Nanobody replacements at the interface with a phage protein

The target, a phage protein: MKIKPIASNMTELTVPNAVVLFSYETPVACESNGTYYRTEYKWSQTTTRHINKWLDGVVAEIKPQEFFNNLVGA

The starting nanobody: QVQLVESGGGLVQAGGSLRLSCAASGYTSSLFIVGWFRQAPGKEREGVAAMLWSSGGSLYADSVKGRFTISRDKGKNTVYLQMDSLKPEDTATYYCAAVVLKKHRVSELHWGQGTQVTVSS

Co-folded model of the target and the binder:
Amino acid sequence: MKIKPIASNMTELTVPNAVVLFSYETPVACESNGTYYRTEYKWSQTTTRHINKWLDGVVAEIKPQEFFNNLVGA
Amino acid sequence: QVQLVESGGGLVQAGGSLRLSCAASGYTSSLFIVGWFRQAPGKEREGVAAMLWSSGGSLYADSVKGRFTISRDKGKNTVYLQMDSLKPEDTATYYCAAVVLKKHRVSELHWGQGTQVTVSS
Repeated sequence: MKIKPIASNMTELTVPNAVVLFSYETPVACESNGTYYRTEYKWSQTTTRHINKWLDGVVAEIKPQEFFNNLVGA
Repeated sequence: QVQLVESGGGLVQAGGSLRLSCAASGYTSSLFIVGWFRQAPGKEREGVAAMLWSSGGSLYADSVKGRFTISRDKGKNTVYLQMDSLKPEDTATYYCAAVVLKKHRVSELHWGQGTQVTVSS
């Protein structure tokens, strides 16, 4: 398990099976086994910019917000 | 600036228990993630437990699942690590860590000074 602040209000949390991106306090994207996922829920324009910056052009599969909440015990 | 102070470390027999405390002071209104890390001599520092401050959502390293419990008291700005069924392999310096959300700047991972836990066989 690792915790890595990567930019203003952007944090990576590494759990056994994923690297999870938080925008502010919300888990909104992750990488697991080389596949990227992003939330289908629209939190804000800023959160969308955080996700896009983190993905850096990688195509992500879309998942419900609860998928990400479950990764971080929320 | 957030300050983190650990306490509760010590010497304990294998199978015993310890409870670590970490008091946060200073700018604590934007605490986001709090956690416990450990480092044994000659090894890299590893995260053992973490908690989302506002929801209480908790995560554990596989090596401590079912034995360690992270908790917090929001009123005291204190995070705890209950360590049960301790093993000699748990011997390490334990560090409290926290991420505080900051406007217009990269958030920082803040560290305490560490507290020693020694588990004898």

The site includes an N-terminal stretch of the target (M1 to T11), the hydrophobic residues V15, F22 and V72, and a loop bearing Y24 and E25. The nanobody starts with its framework against target M1 and I3, CDR1 and CDR2 around F22 and E25, and CDR3 along P5 to S8. Residues are numbered sequentially along each chain, not by an antibody scheme. All structures and effects here are computed, and none has been confirmed by experiment.

1. What does F32R in CDR1 do to the starting nanobody, our first working design? The predicted effect is strongly negative. F32 rests against target T11, F22 and E25, whereas the variant cannot be placed reliably on the target. Arginine might seem a partner for E25, but this position probably needs nonpolar packing more than charge.

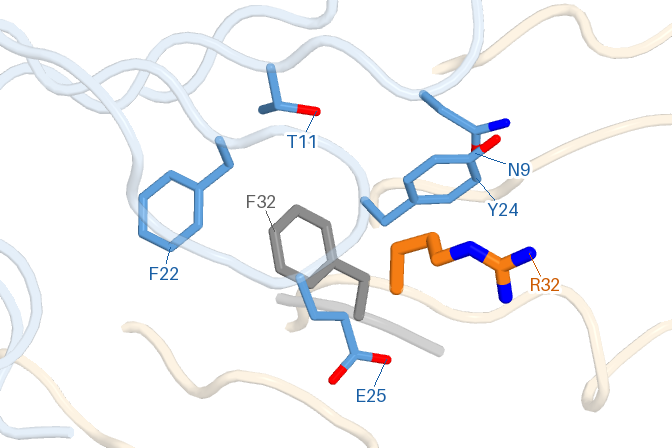
F32R near target T11, F22 and E25, with the old side chain gray, the new one orange and target residues blue. Here and below, any dashes link polar atoms that lie close in one sampled model; the discussion ignores those that don't recur across predictions.

2. How does G57T+S58I+S107M fare? It is computed to be highly unfavorable. Binder G57 and S58 in CDR2 only graze target V72 and G73, and S107 in CDR3 grazes P5, A7 and N9. With all three enlarged, no dependable binding arrangement emerges. Crowding is plausible, but no single replacement can be blamed.

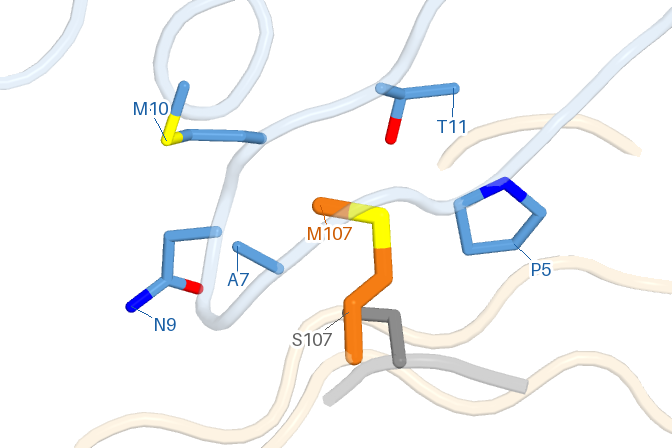
S107M near target P5, A7, N9, M10 and T11.

3. What about S107R alone? Predicted affinity falls sharply. Arginine keeps faint contact with target P5 and A7 but not N9, and the backbone of binder K102 loses its hydrogen bond to target S8. A long, charged side chain may keep CDR3 from settling here.

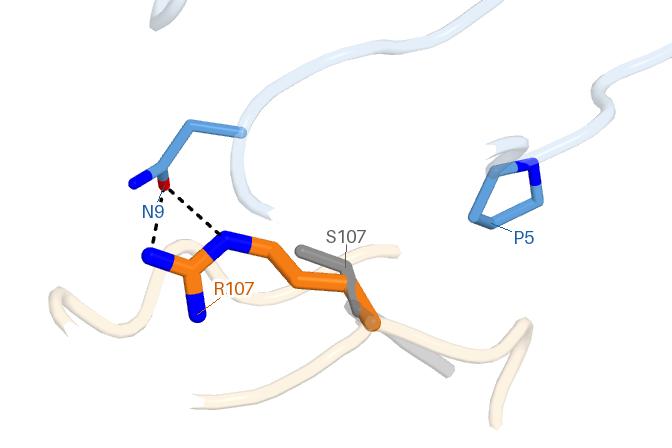
S107R beside target P5 and N9.

4. What follows from L109G in CDR3? The modelled interaction gets much weaker. Leucine lies against target I3 and P5, while glycine only brushes P5, and the bond from binder K102 to target S8 disappears. Lost hydrophobic contact and a floppier loop are both likely costs.

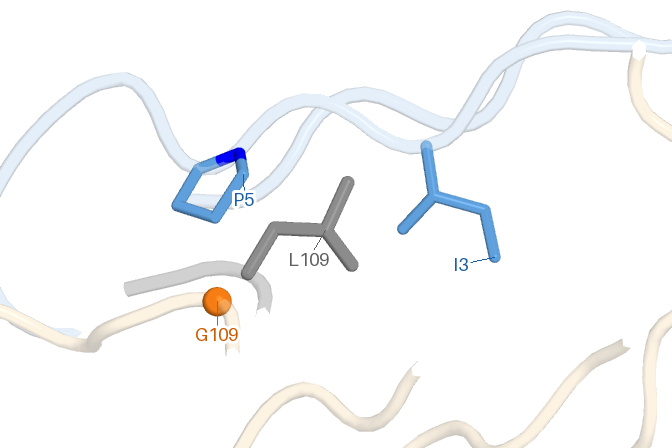
L109G beside target I3 and P5.

5. Does H104Q in CDR3 matter? It is predicted to be tolerated, without gain, and is not kept. Histidine scarcely reaches target S8 and glutamine has no lasting contact, so little seems to be at stake.

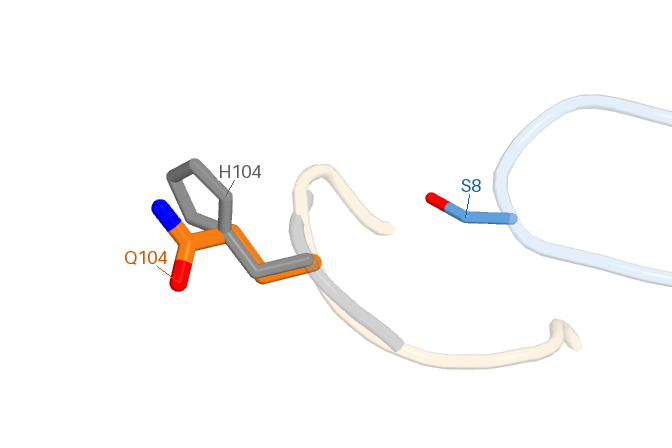
H104Q near target S8.

6. And S58A in CDR2? Predicted affinity is about the same, and the working design stands. Serine's marginal contacts with target V72 and G73 vanish, which suggests that its hydroxyl contributes little.

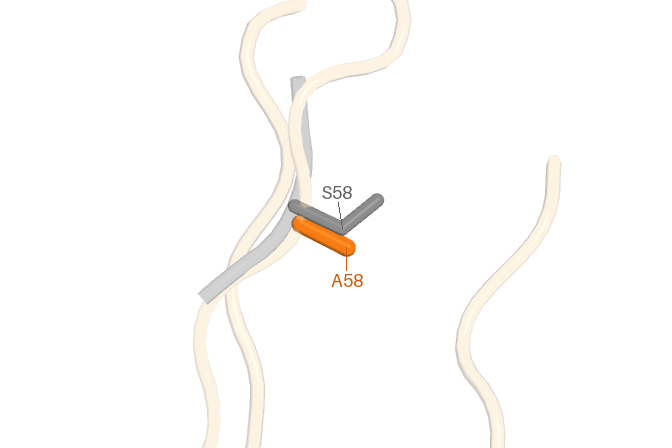
S58A, with no target residue close enough to draw.

7. What happens with S107N? The predicted effect is positive, and the variant becomes the working design. Where serine only skimmed the target, N107 forms a backbone-to-backbone hydrogen bond with A7, bonds to T11 and the backbone of N9 and M10, and lies against N9. Binder K102, K103 and R105 form new backbone bonds with target S8 or N9, although binder I33 and V99 lose their packing. Asparagine's short amide both donates and accepts hydrogen bonds, which probably suits this exposed backbone better than arginine does.

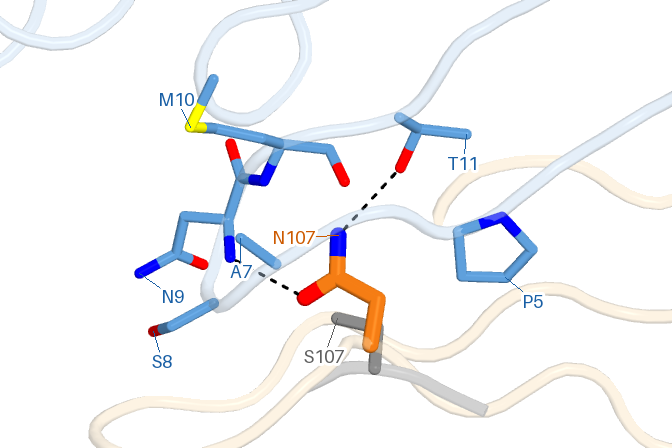
S107N among target A7, S8, N9, M10 and T11.

8. How does F32M+L59S+R105A compare? The computed effect is neutral, and the set is not carried forward. M32 retains phenylalanine's packing partners, position 59 in CDR2 shifts from target V72 to V15, and position 105 in CDR3 loses its backbone bond with target S8. Binder S58 gains a backbone bond with target V72, while binder S54 and K102 lose bonds to E25 and S8, respectively. Gains and losses may cancel.

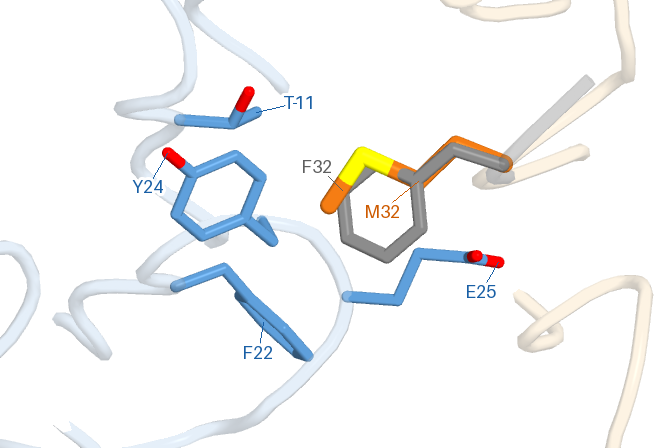
F32M near target T11, F22, Y24 and E25.

9. What does S54R+S58T do in CDR2? Predicted affinity rises, and both replacements enter the working design. The hydrogen bond from S54 to target E25 gives way to a salt bridge and packing by R54. T58 only brushes target V72 and G73. Charge pairing is the likelier explanation, though neither replacement is tried alone.

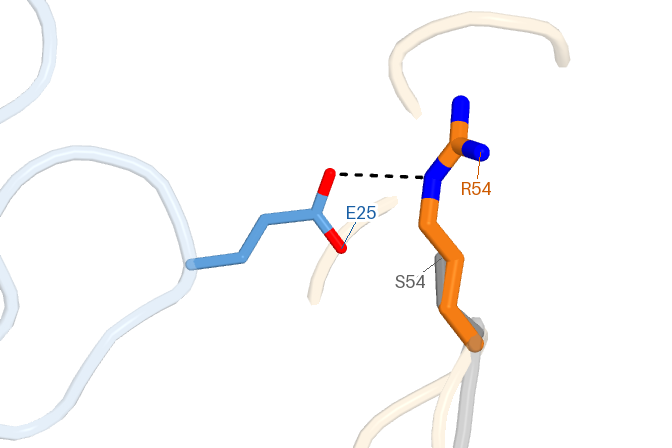
S54R beside target E25.

10. What comes of K102S+V106W in CDR3? The pair is predicted to be severely damaging. K102 makes backbone bonds to target S8 and N9, whereas serine has no stable contact. V106 covers target P5, I6 and A7, whereas tryptophan sits over A7 and S8. Binder N107 also loses its bonds to target A7 and M10, so either replacement, or both, may displace the loop.

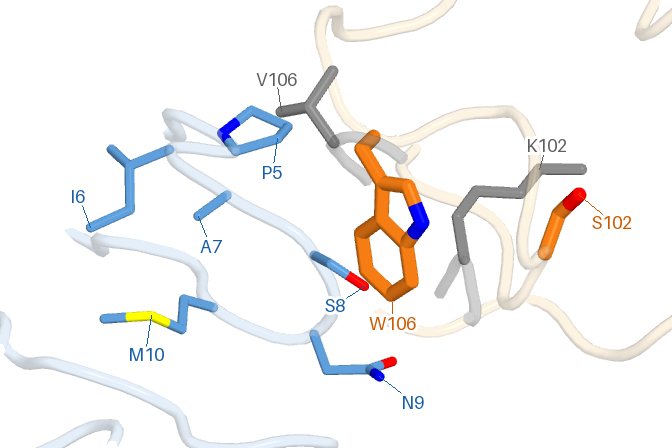
K102S+V106W along target P5 to M10.

11. What does F32M do by itself? The modelled interaction is essentially unchanged, so F32 stays. Methionine meets the same target T11, F22 and E25. Set beside F32R, this suggests that hydrophobic bulk matters here and an aromatic ring is optional.

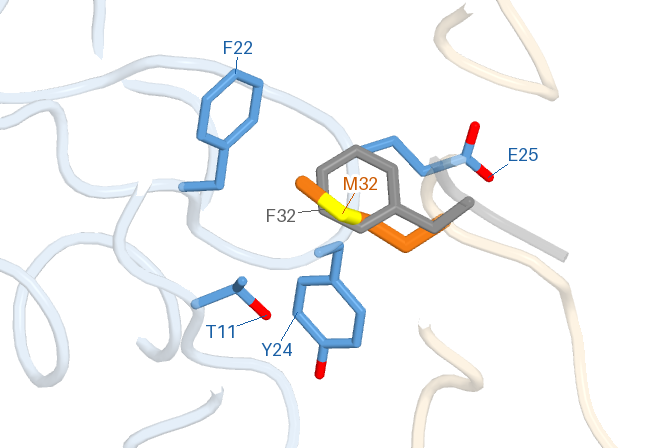
F32M beside target T11, F22, Y24 and E25.

12. How does the design respond to A50M+N107I? Predicted affinity falls steeply. In CDR2, M50 extends alanine's contact with target M1 to I3 and L13. I107 nestles against target P5 and N9 to T11 but makes none of asparagine's hydrogen bonds, and binder K102 loses backbone bonds too. The lost polar network is a likely cause, although M50 may contribute.

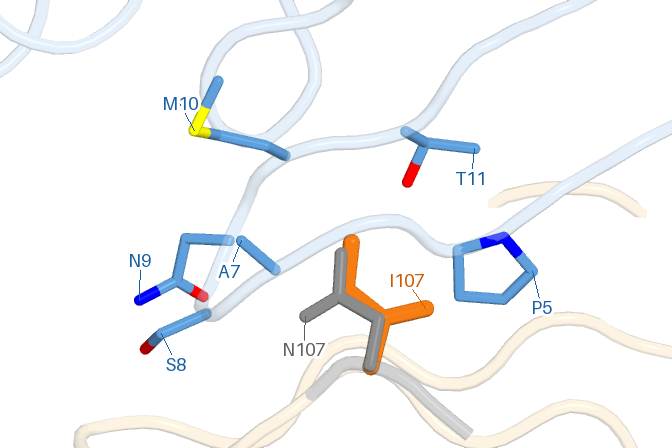
N107I among target P5, A7, N9, M10 and T11.

13. What is the effect of A50Y+L59F+L101H? It is computed to be strongly unfavorable. Y50 reaches beyond target M1 to K2, I3 and L13, with new hydrogen bonds. F59 adds target M1, L13 and V15 to leucine's V72, and H101 in CDR3 keeps Y24 and E25 while bonding to the latter. Yet binder K102 loses its bonds to target S8 and N9. The added bulk may shift the nanobody at the expense of CDR3.

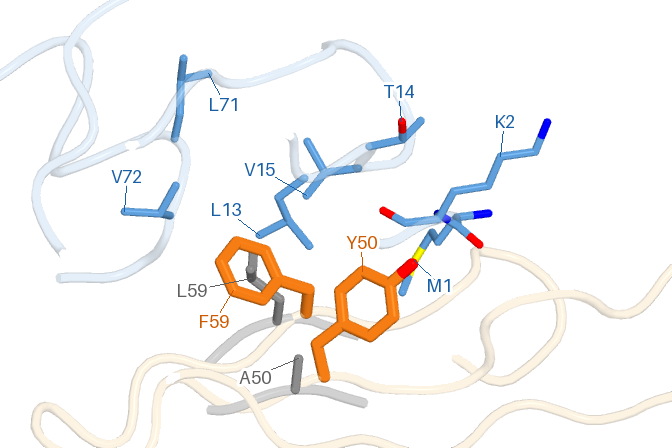
A50Y+L59F near target M1, K2, L13, V15 and V72.

14. Where does I33D+R105K lead? The predicted effect is large and negative. I33 in CDR1 lightly touches target I3, and R105 lightly touches A7 and S8, but the variant yields no trustworthy complex. Such slight contacts do not explain the result; a charge beside hydrophobic I3 is one possible cause.

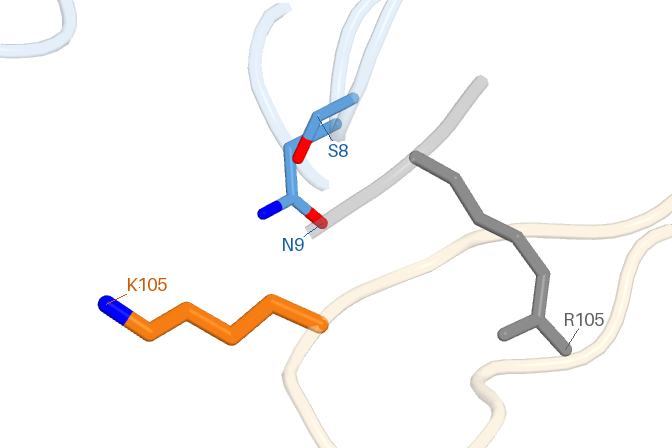
R105K near target S8 and N9, with the variant laid onto the earlier design's pose.

15. How does S55Y+L59S+R105A turn out? It is predicted to be advantageous, and all three join the working design. In CDR2, Y55 grazes target E25, where serine had no steady contact. S59 trades packing against target V72 for light contacts with M1, V15, L71 and V72. Binder A105 and T58 gain backbone-to-backbone bonds with target S8 and V72, respectively, while A50 and R54 lose packing. Smaller side chains may let the backbones approach, but L59S+R105A brings no net gain in trial 8, so the credit stays with the whole set in this setting.

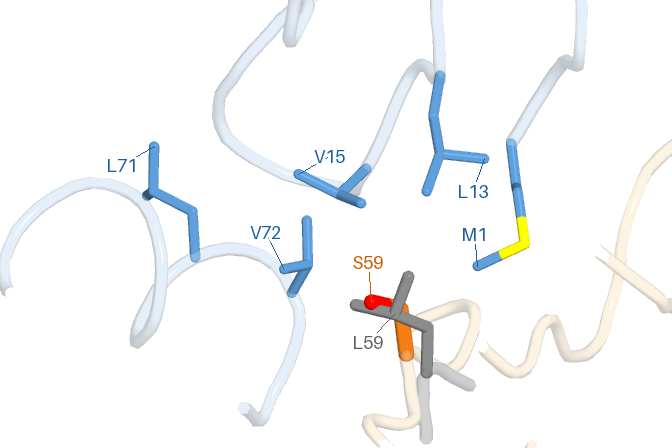
L59S near target M1, V15, L71 and V72.

16. What does K102L do? The modelled interaction gets weaker. Lysine's backbone bonds to target S8 and N9 dwindle to a faint contact with N9, and binder K103 and N107 lose bonds to S8 and A7, respectively. New packing by binder I33, L52 and V99 does not compensate. Because the lost bonds involve backbone atoms, the side chain probably acts through the loop's shape.

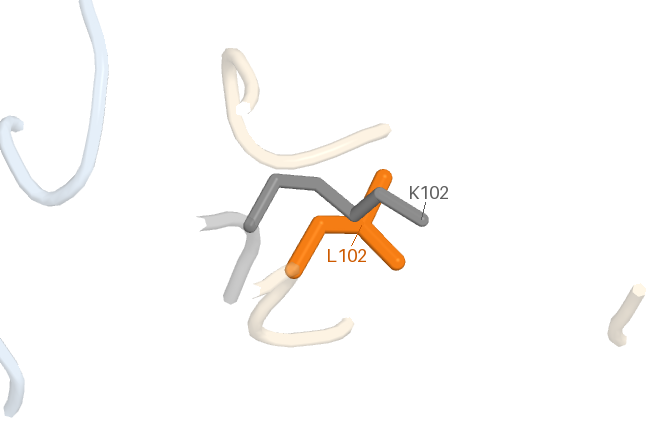
K102L, with no target residue near enough to draw.

17. And the polar alternative, K102Q? It is computed to be unfavorable, so lysine stays. Glutamine likewise gives up the backbone bonds and only skims target N9, while binder T58 loses its bond with target V72. Polarity alone seems insufficient, though the contacts do not show why lysine is preferred.

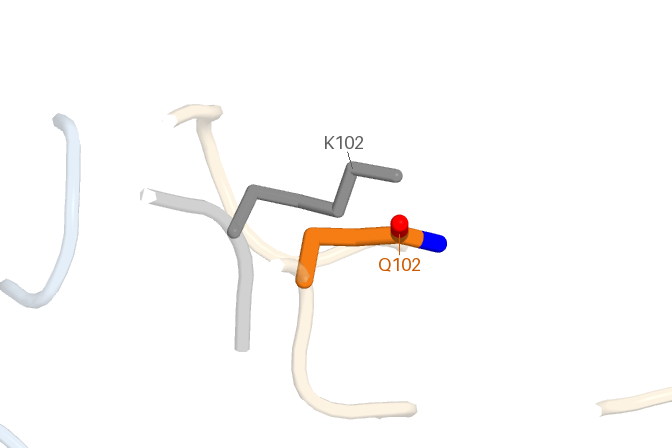
K102Q, with no target residue within drawing range.

The best design overall carries S54R+S55Y+S58T+L59S+R105A+S107N, and its confidently modelled interaction is much stronger than that of the starting nanobody.

Its sequence: QVQLVESGGGLVQAGGSLRLSCAASGYTSSLFIVGWFRQAPGKEREGVAAMLWRYGGTSYADSVKGRFTISRDKGKNTVYLQMDSLKPEDTATYYCAAVVLKKHAVNELHWGQGTQVTVSS

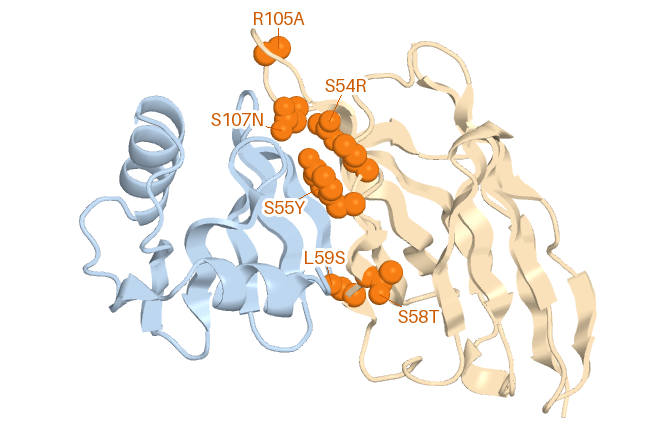
The final complex, with the target pale blue, the binder pale orange and side chains that differ from the start as orange spheres.

The predictions favor a binder whose CDR3 hydrogen-bonds along target A7 to T11, with asparagine at 107 and lysine at 102. Around this they favor nonpolar packing: phenylalanine or methionine at 32 against target F22, and leucine at 109 against P5, with binder L101 and V106 retained alongside. In CDR2, arginine at 54 facing target E25 is favored, as are small residues at 59 and at CDR3 position 105, though only within combinations. They argue against arginine at 32 or 107, glycine at 109, and bulky combinations that gain contacts while costing CDR3 its backbone bonds to target S8 and N9.